Student: I have two sequences and want to learn what makes one hold the other better. The target is the DNA binding protein Tfx C-terminal domain-containing protein from Ignicoccus hospitalis.
Target: MLRSKGYGVTEIAKMLNTSKQNVTSLIKRGMKNVKKYEVTYKLLKASGAKRVVFFDEGVKLYDVASQLIKIADSLSIKLKGNINDIMSYLKFEGDVINGALAKPHAVGVLEDGHLVVLKDEALEEFGKLVTLYETVVNKGDLSER
Starting binder: SYKLKFAKKLYLAAELAKEQGLDTAVALYFFFSRHMNEFVKDPELRDRIIDEGGEIAAGAESEDDLDAVVDDFVDLLDKNGVFDNPEFQAMLN

Predicted structure:
Amino acid sequence: MLRSKGYGVTEIAKMLNTSKQNVTSLIKRGMKNVKKYEVTYKLLKASGAKRVVFFDEGVKLYDVASQLIKIADSLSIKLKGNINDIMSYLKFEGDVINGALAKPHAVGVLEDGHLVVLKDEALEEFGKLVTLYETVVNKGDLSER
Amino acid sequence: SYKLKFAKKLYLAAELAKEQGLDTAVALYFFFSRHMNEFVKDPELRDRIIDEGGEIAAGAESEDDLDAVVDDFVDLLDKNGVFDNPEFQAMLN
């Protein structure tokens, strides 16, 4: 996904005013870590979500989309597209088998009506970041030591 | 006082990130962004602060840069009046 956002070798080299060899080295490392780059991008988007909703394995895709629409409505956010567009996006971003989630997911509702879908490593890392945030907010004063 | 309290929270966040195996820059940006989303009500100001905070986080290369990163985050909030916000002050207490 993030590779389609201008990750071409020649284009990057011009933007950074650097050699193609240096760009090739960075891309070689990034291609081994494309999943990590995508994970980080999703975590950064999720940091701005107005609400994050957790869905267990087995929840029907239609119910996921319907629930997200209801939650967005409660936040006065209009999701991009109709319910079919939302379901198609969830199929593209998530893991769906027989019309249901194949594993746990979290979905962030962004202020502009976009969604961010978290699964696998991104979901695990997001859980750690949320726990970290809550720990620092609740404990957060070193004077407690 | 409020600057020091927030700086301590940033250092704690960085330490917890290391313990959890999280990328420190990502963790600090995540922590920072969620605070700004909660406490900065003006969307234009909030989004500018978060975007500048993203540049600060993206500039961090290693643990050796942590002091500079923390100072830059604190300075960003200070210049934008965030430490004068009573709700933010209450959260820090």
Which surface of the target does this minibinder cover?

Tutor: Mostly two helices. One offers the target's Leu44 and Ser47; the other runs from Phe126 to Gly140, with Leu129, Leu132, Tyr133 and Val136 forming a greasy strip edged by lysines. The binder lays its first two helices there, and Arg46 on its third pairs with the target's Glu111 in a loop. Keep in mind that both the structures and the binding outcomes here are computed, not measured.

Student: Start with the middle of helix 2. Binder Phe30 packs against the target's Ser47, Phe126, Leu129 and Val130, and Phe31 against Tyr133 and Val136. Does the F30R, F31W mutant raise binding?

Tutor: It doesn't; predicted binding falls a long way, so the starting design stays the parent sequence. The model gives no pose reliable enough to read new contacts from. Putting a charged arginine against a greasy patch is a likely cause, though the two replacements can't be separated.

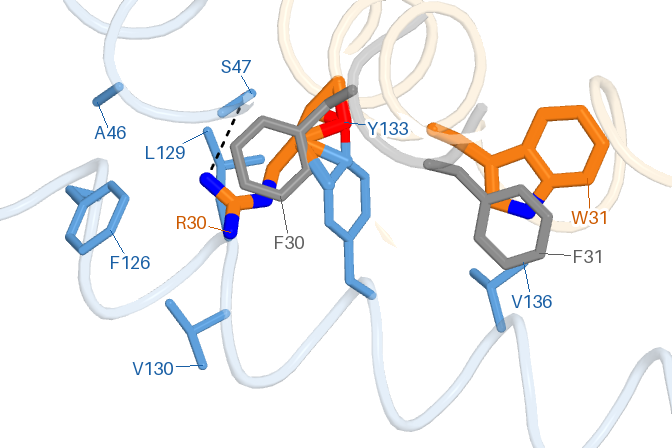
F30R and F31W, with the old side chains gray, the new ones orange and target residues such as Phe126, Leu129, Tyr133 and Val136 blue. The close-ups each come from a single predicted structure, whose polar contacts are dashed; the text follows the consensus of the predictions, so the two can differ.

Student: Next is Arg34, also on helix 2, which lies against the target's Ser47 and Tyr133. Is R34F deleterious to binding of the target?

Tutor: Yes, the model expects it to be deleterious, and the parent sequence stands. Phe34 still packs on Ser47 and Tyr133 and adds Phe126, but the pose shifts and binder Glu38 loses its hydrogen bond to Tyr133. Since packing survives, the lost positive charge may be what matters.

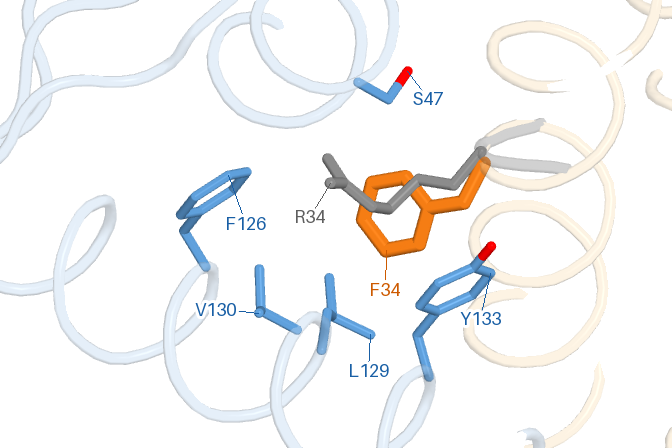
R34F, with the old binder laid onto the new pose, near target residues Ser47, Phe126 and Tyr133.

Student: I'm deciding whether to order the L16F, F31K variant. Leu16, on helix 1, packs on the target's Leu132 and Thr135; Phe31 sits on Tyr133 and Val136. Better or worse than the parent sequence?

Tutor: Much worse, by prediction, so neither replacement is kept. No dependable pose emerges. Lysine is a poor match for the greasy side of Val136, which probably hurts, but L16F may contribute too.

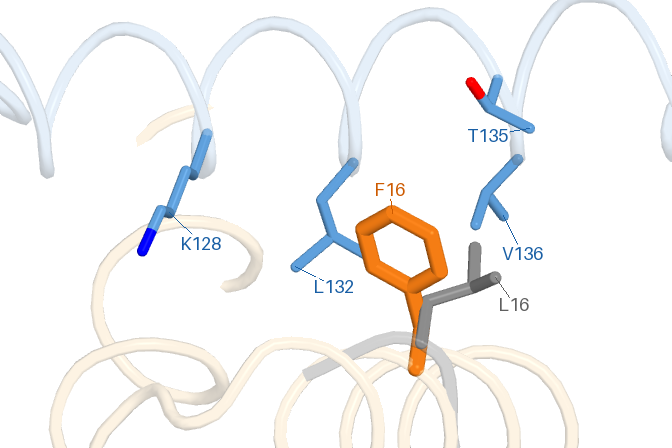
L16F, near target residues Lys128, Leu132, Thr135 and Val136.

Student: Could I trouble you to assess L22F, F30L, F31V and S33F together? Leu22, in the loop before helix 2, packs on the target's Lys128; Ser33 only grazes Ser47; the two phenylalanines are as before.

Tutor: A worse binder, according to the model, and the parent sequence is unchanged. Phe22 gains Glu125 and Leu129, but Leu30 keeps only Leu129, Val31 makes faint contacts, and Phe33 turns to the target's Leu16. The salt bridge from binder Arg46 to Glu111 also goes. Smaller side chains at 30 and 31 probably cover less of the greasy strip.

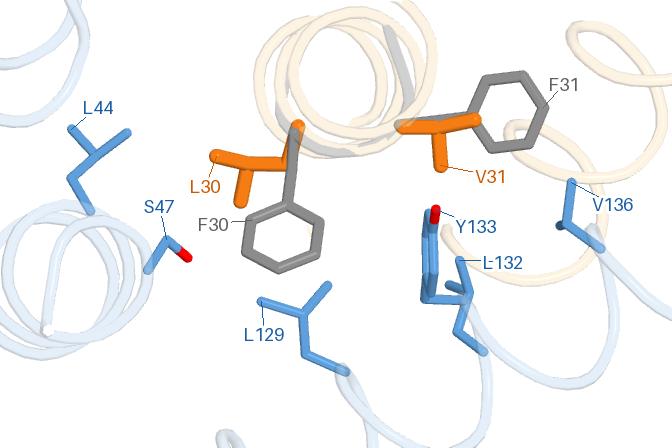
F30L and F31V, with the old binder laid onto the new pose, near target residues Leu129, Leu132, Tyr133 and Val136.

Student: Back to Arg34, this time alone as R34A. Kindly let me know what you would expect it to do to the strength of binding.

Tutor: Probably weaken it, so arginine stays. Ala34 touches Tyr133 but no longer Ser47, and as the pose shifts, binder Lys9 loses its hydrogen bond to the backbone of Val136. Alanine is both short and uncharged, which fits the loss.

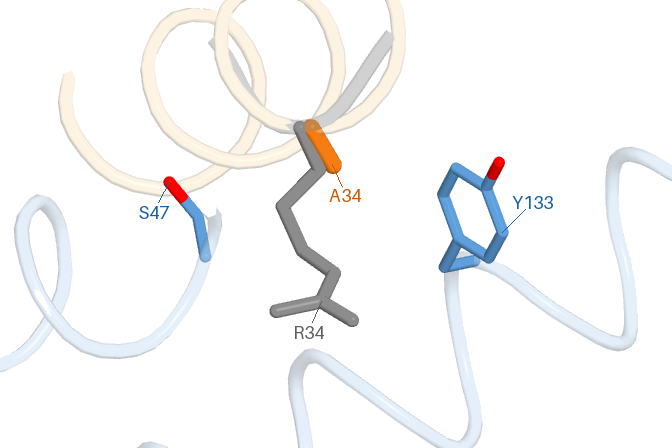
R34A, with the old binder laid onto the new pose, near target residues Ser47 and Tyr133.

Student: Now a mutant with A17E, Y29F, F31I and R34K. Ala17 lightly touches the target's Leu132, Tyr29 packs on Leu44, and Phe31 and Arg34 sit where you described. Does it raise binding?

Tutor: It doesn't; predicted binding is about flat, and the parent sequence is retained. Phe29 keeps Leu44, Ile31 rests on Leu132 and Tyr133, and Lys34 holds Tyr133 but not Ser47. The likely reason is that Ile31 stays greasy and Lys34 stays positive.

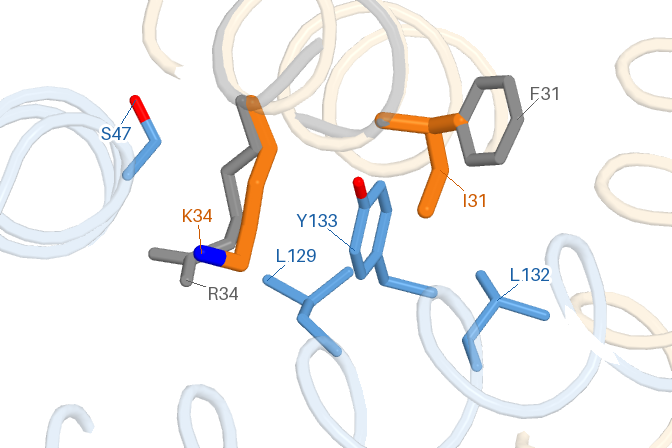
F31I and R34K, with the old binder laid onto the new pose, near target residues Ser47, Leu129, Leu132 and Tyr133.

Student: Take L22Y, A27M, S33D and R34M. Leu22 packs on the target's Lys128, Ala27 brushes Leu129 and Leu132, Ser33 brushes Ser47, and Arg34 spans Ser47 and Tyr133. Is this deleterious?

Tutor: Yes, strongly so in the model, and nothing is carried forward. There is no trustworthy pose to inspect. Losing the positive charge at 34 is one candidate cause among four replacements.

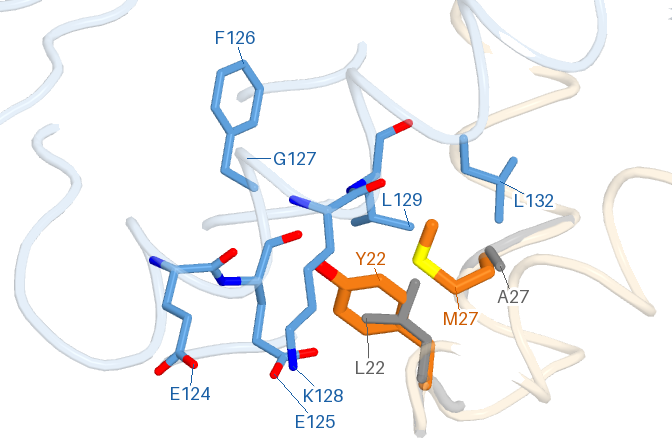
L22Y and A27M, with the variant laid onto the earlier design's pose, near target residues Glu125, Lys128, Leu129 and Leu132.

Student: Should I order K9H, L12V, F31Y, R34H? On helix 1, Lys9 hydrogen-bonds to the backbone of the target's Val136 and packs on Gly140, while Leu12 packs on Val136. Phe31 and Arg34 are as in the parent sequence.

Tutor: Expect it to be far worse, so the parent sequence holds. The model settles on no clear pose. Histidine is usually less charged than lysine or arginine, which may matter at 9 and 34, but the blame can't be divided.

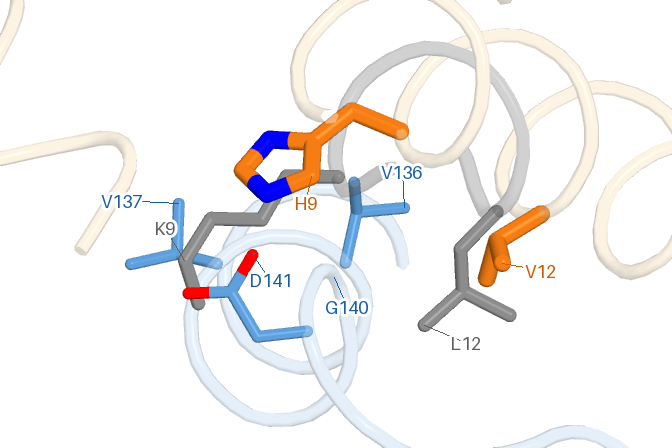
K9H and L12V, near target residues Val136, Val137, Gly140 and Asp141.

Student: What about L22A with R46M? Leu22 packs on the target's Lys128, and Arg46, on helix 3, bridges to Glu111 although Lys50 is close by. A better or a worse binder?

Tutor: A much worse one, the model predicts, and both replacements are dropped. New contacts can't be read with confidence. Alanine offers less greasy surface, and methionine can't form a salt bridge with Glu111; either could be responsible.

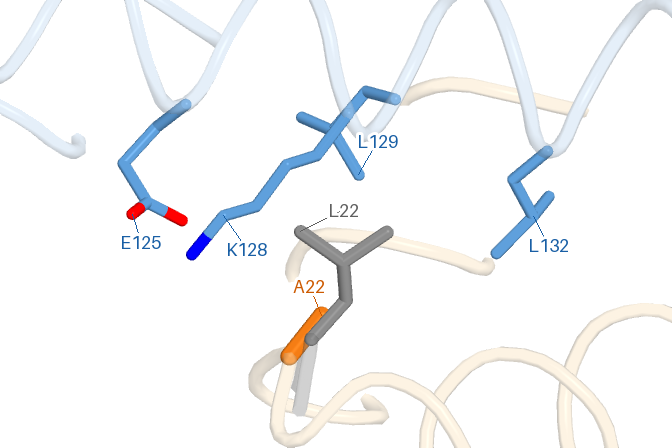
L22A, near target residues Glu125, Lys128, Leu129 and Leu132.

Student: Val26, near the start of helix 2, only skims the target's Thr40, Leu43 and Leu129. What would you expect V26T to do to binding, if anything?

Tutor: Probably strengthen it, so V26T joins the parent sequence. Thr26 makes the same light contacts plus one with Lys36, and binder Phe30 now packs on Leu43. A polar side chain probably suits the neighbourhood of Lys36 and Thr40. This replacement is alone, so the gain is its own.

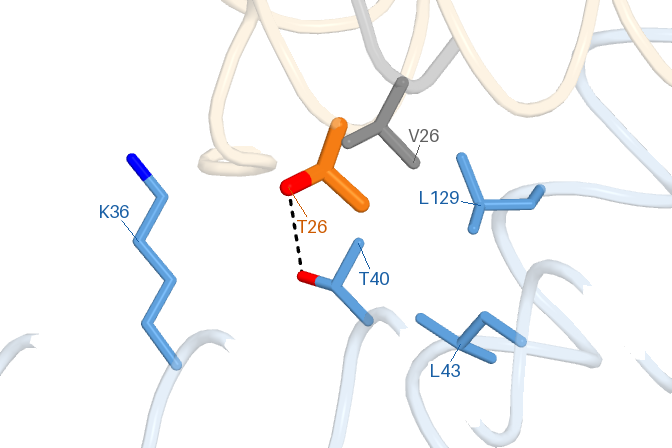
V26T, near target residues Lys36, Thr40, Leu43 and Leu129.

Student: On the new parent sequence, I try L12Q and E61Y. Leu12 packs on the target's Val136, and Glu61, in a loop, lightly touches Lys36. Does the pair raise binding?

Tutor: It doesn't; the prediction is about level, and the parent sequence stays as it is. Gln12 still packs on Val136, while Tyr61 finds no steady partner. Glutamine is near leucine in size, which may be why the contact survives.

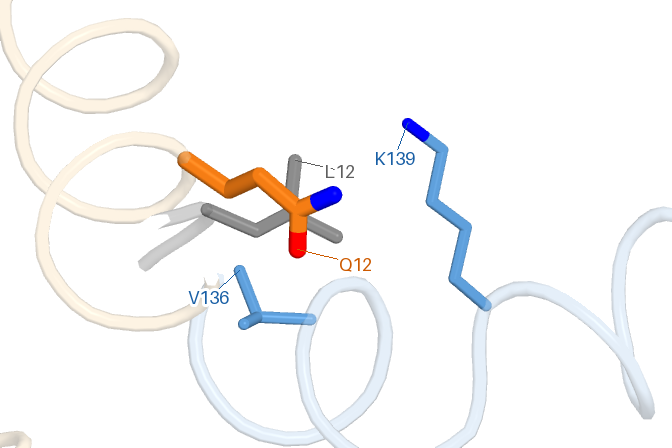
L12Q, near target residues Val136 and Lys139.

Student: Then A13M with H35D. Ala13, on helix 1, barely reaches the target's Leu132 and Val136; His35, on helix 2, packs on Tyr133. Is the mutant deleterious?

Tutor: No, it is predicted to be advantageous, and both replacements enter the parent sequence. Met13 packs firmly on Leu132 and Val136, and Asp35 adds a hydrogen bond to Tyr133, though Glu38 loses its own. More greasy surface at 13 probably helps, but the pair shares the credit.

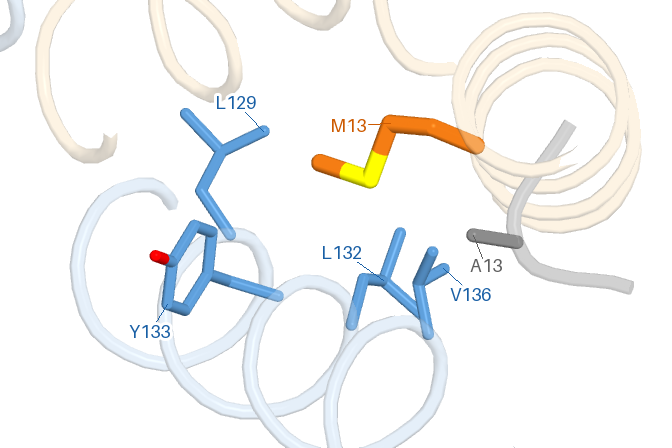
A13M, near target residues Leu129, Leu132, Tyr133 and Val136.

Student: I'm weighing R34N, D35E. In the current parent sequence Arg34 packs on the target's Tyr133, and Asp35 hydrogen-bonds to it. Better or worse?

Tutor: Worse, in the model's view, so Arg34 and Asp35 remain. The binder settles in a different pose, with Asn34 on the target's Tyr41 and Glu35 bonded to Tyr41 and Lys45. Asparagine lacks arginine's charge and length, which may loosen the original arrangement.

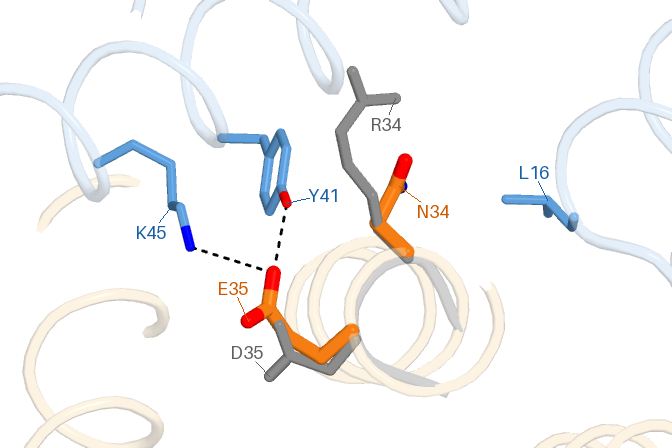
R34N and D35E, with the old binder laid onto the new pose, near target residues Leu16, Tyr41 and Lys45.

Student: Please assess L22Y, R34L, N37D and E55D. Leu22 now packs on the target's Glu125, Lys128 and Leu129, Arg34 on Tyr133, and Asn37 on Gly48; Glu55, on helix 3, has no steady contact.

Tutor: A far worse binder, by prediction, and the parent sequence is untouched. With no reliable pose, the contacts don't explain the drop. Arg34 again loses its charge, which is a plausible part of it.

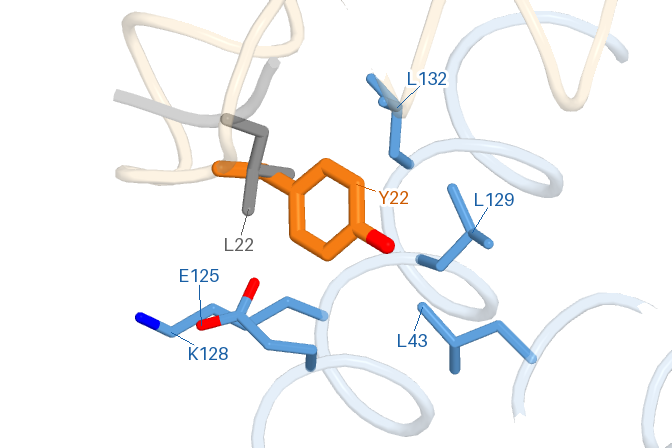
L22Y, near target residues Leu43, Glu125, Lys128, Leu129 and Leu132.

Student: And L12E, A17T, F31W, D35E? Leu12 packs on the target's Val136, Ala17 grazes Leu132, Phe31 covers Tyr133, Val136 and Val137, and Asp35 bonds to Tyr133. What happens to the strength of binding?

Tutor: It probably weakens greatly, so none of the four is kept. Glu12 only grazes Val136 and Lys139, Trp31 keeps Tyr133 alone, and Glu35 retains its hydrogen bond. A charged side chain at 12 probably sits poorly beside greasy Val136.

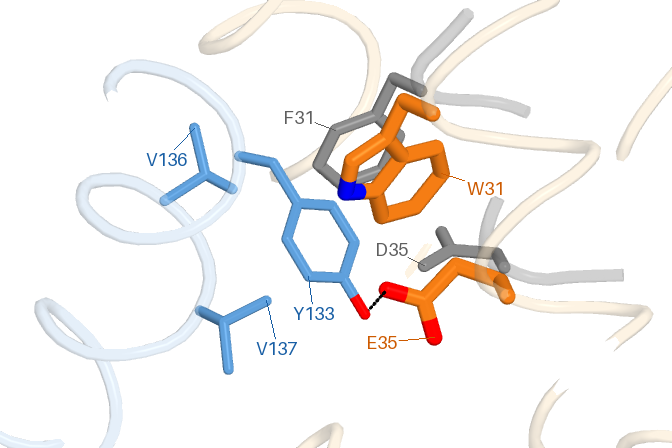
F31W and D35E, near target residues Tyr133, Val136 and Val137.

Student: Does D23L with G54M raise binding? Asp23, in the loop before helix 2, forms a salt bridge with the target's Lys36; Gly54, on helix 3, touches nothing steadily.

Tutor: It doesn't; it lowers predicted binding sharply, and the parent sequence remains. Leu23 merely brushes Thr40, Met54 packs on Tyr41, Leu44 and Lys45, and the shifted pose costs Lys9 its bond to Val136. Losing the charge pair with Lys36 is a likely factor, though G54M is not excluded.

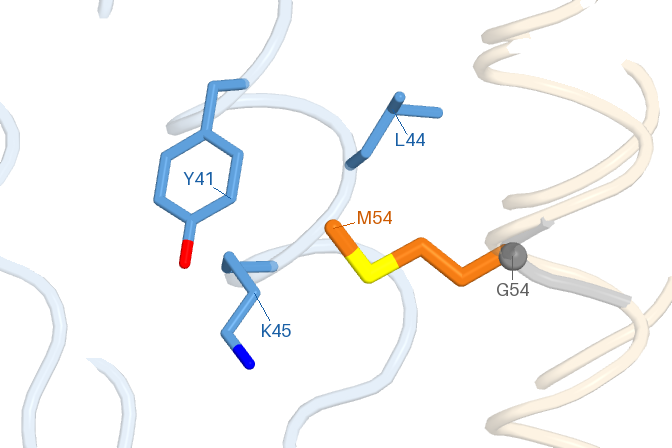
G54M, with the old binder laid onto the new pose, near target residues Tyr41, Leu44 and Lys45.

Student: Consider M13F, E38R, P43K and F73M. Met13 packs on the target's Leu132 and Val136; Glu38, Pro43 and Phe73, on helices 2, 3 and 4, have no steady contacts. Deleterious?

Tutor: No, the model rates it advantageous, and all four join the parent sequence. Phe13 reaches Leu129, Leu132, Tyr133 and Val136, Arg38 packs on and hydrogen-bonds to Tyr133, and Thr26 bonds to Thr40. Lys43 and Met73 still touch nothing. Phenylalanine's larger greasy surface probably helps, but the gain belongs to the group.

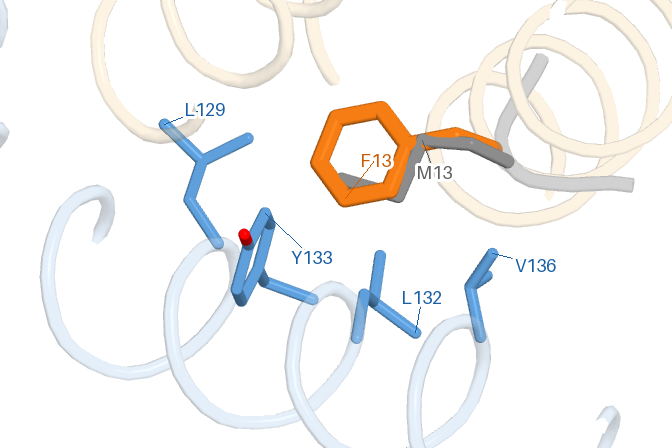
M13F, near target residues Leu129, Leu132, Tyr133 and Val136.

Student: Would you order L22M, F30M, E55Q, N93L? Leu22 packs on the target's Glu125, Lys128 and Leu129, Phe30 on Leu43, Ser47, Phe126 and Leu129; Glu55 is free, and Asn93, in the tail loop, grazes Asp141.

Tutor: It is predicted to be far worse, so the parent sequence survives. No pose is firm enough to show why. Replacing aromatic Phe30 with flexible methionine may cost packing, but three other replacements come with it.

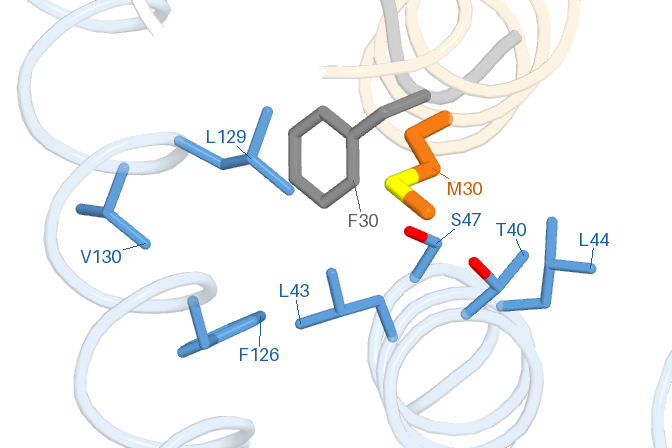
F30M, near target residues Leu43, Ser47, Phe126 and Leu129.

Student: That is my last mutant. Which sequence stands best?

Tutor: The parent sequence as it now reads, predicted to bind far better than the start. It carries A13F (by way of methionine), V26T, H35D, E38R, P43K and F73M.
Best design: SYKLKFAKKLYLFAELAKEQGLDTATALYFFFSRDMNRFVKDKELRDRIIDEGGEIAAGAESEDDLDAVVDDMVDLLDKNGVFDNPEFQAMLN

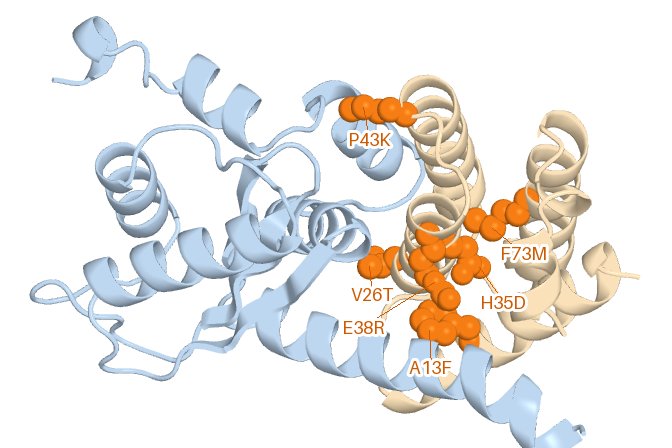
The whole final complex, target pale blue and binder pale orange, with the side chains that differ from the start shown as orange spheres.

Student: So what does this target want from a binder?

Tutor: The predictions favor a greasy core on helices 1 and 2. Position 13 does well with a large greasy side chain, over Leu129, Leu132 and Val136. Phe30 and Leu22 are best left alone, since every mutant changing them loses, always in company. Position 31 wants something greasy: isoleucine is tolerated within a group, while the groups with lysine, tyrosine, tryptophan or valine lose. Position 12 is looser, as glutamine passes but the group with glutamate fails.

Around that core, the predictions favor polar partners. Position 34 wants a positive charge: phenylalanine and alanine each fail alone, and lysine holds level in a group. Asp35 and Arg38 both bond to Tyr133, Thr26 suits Thr40, and Asp23 and Arg46 pair with Lys36 and Glu111, although only V26T is proven alone, and only within the model. Avoid charges against the greasy strip, and avoid giving up the charges that face Lys36 and Glu111.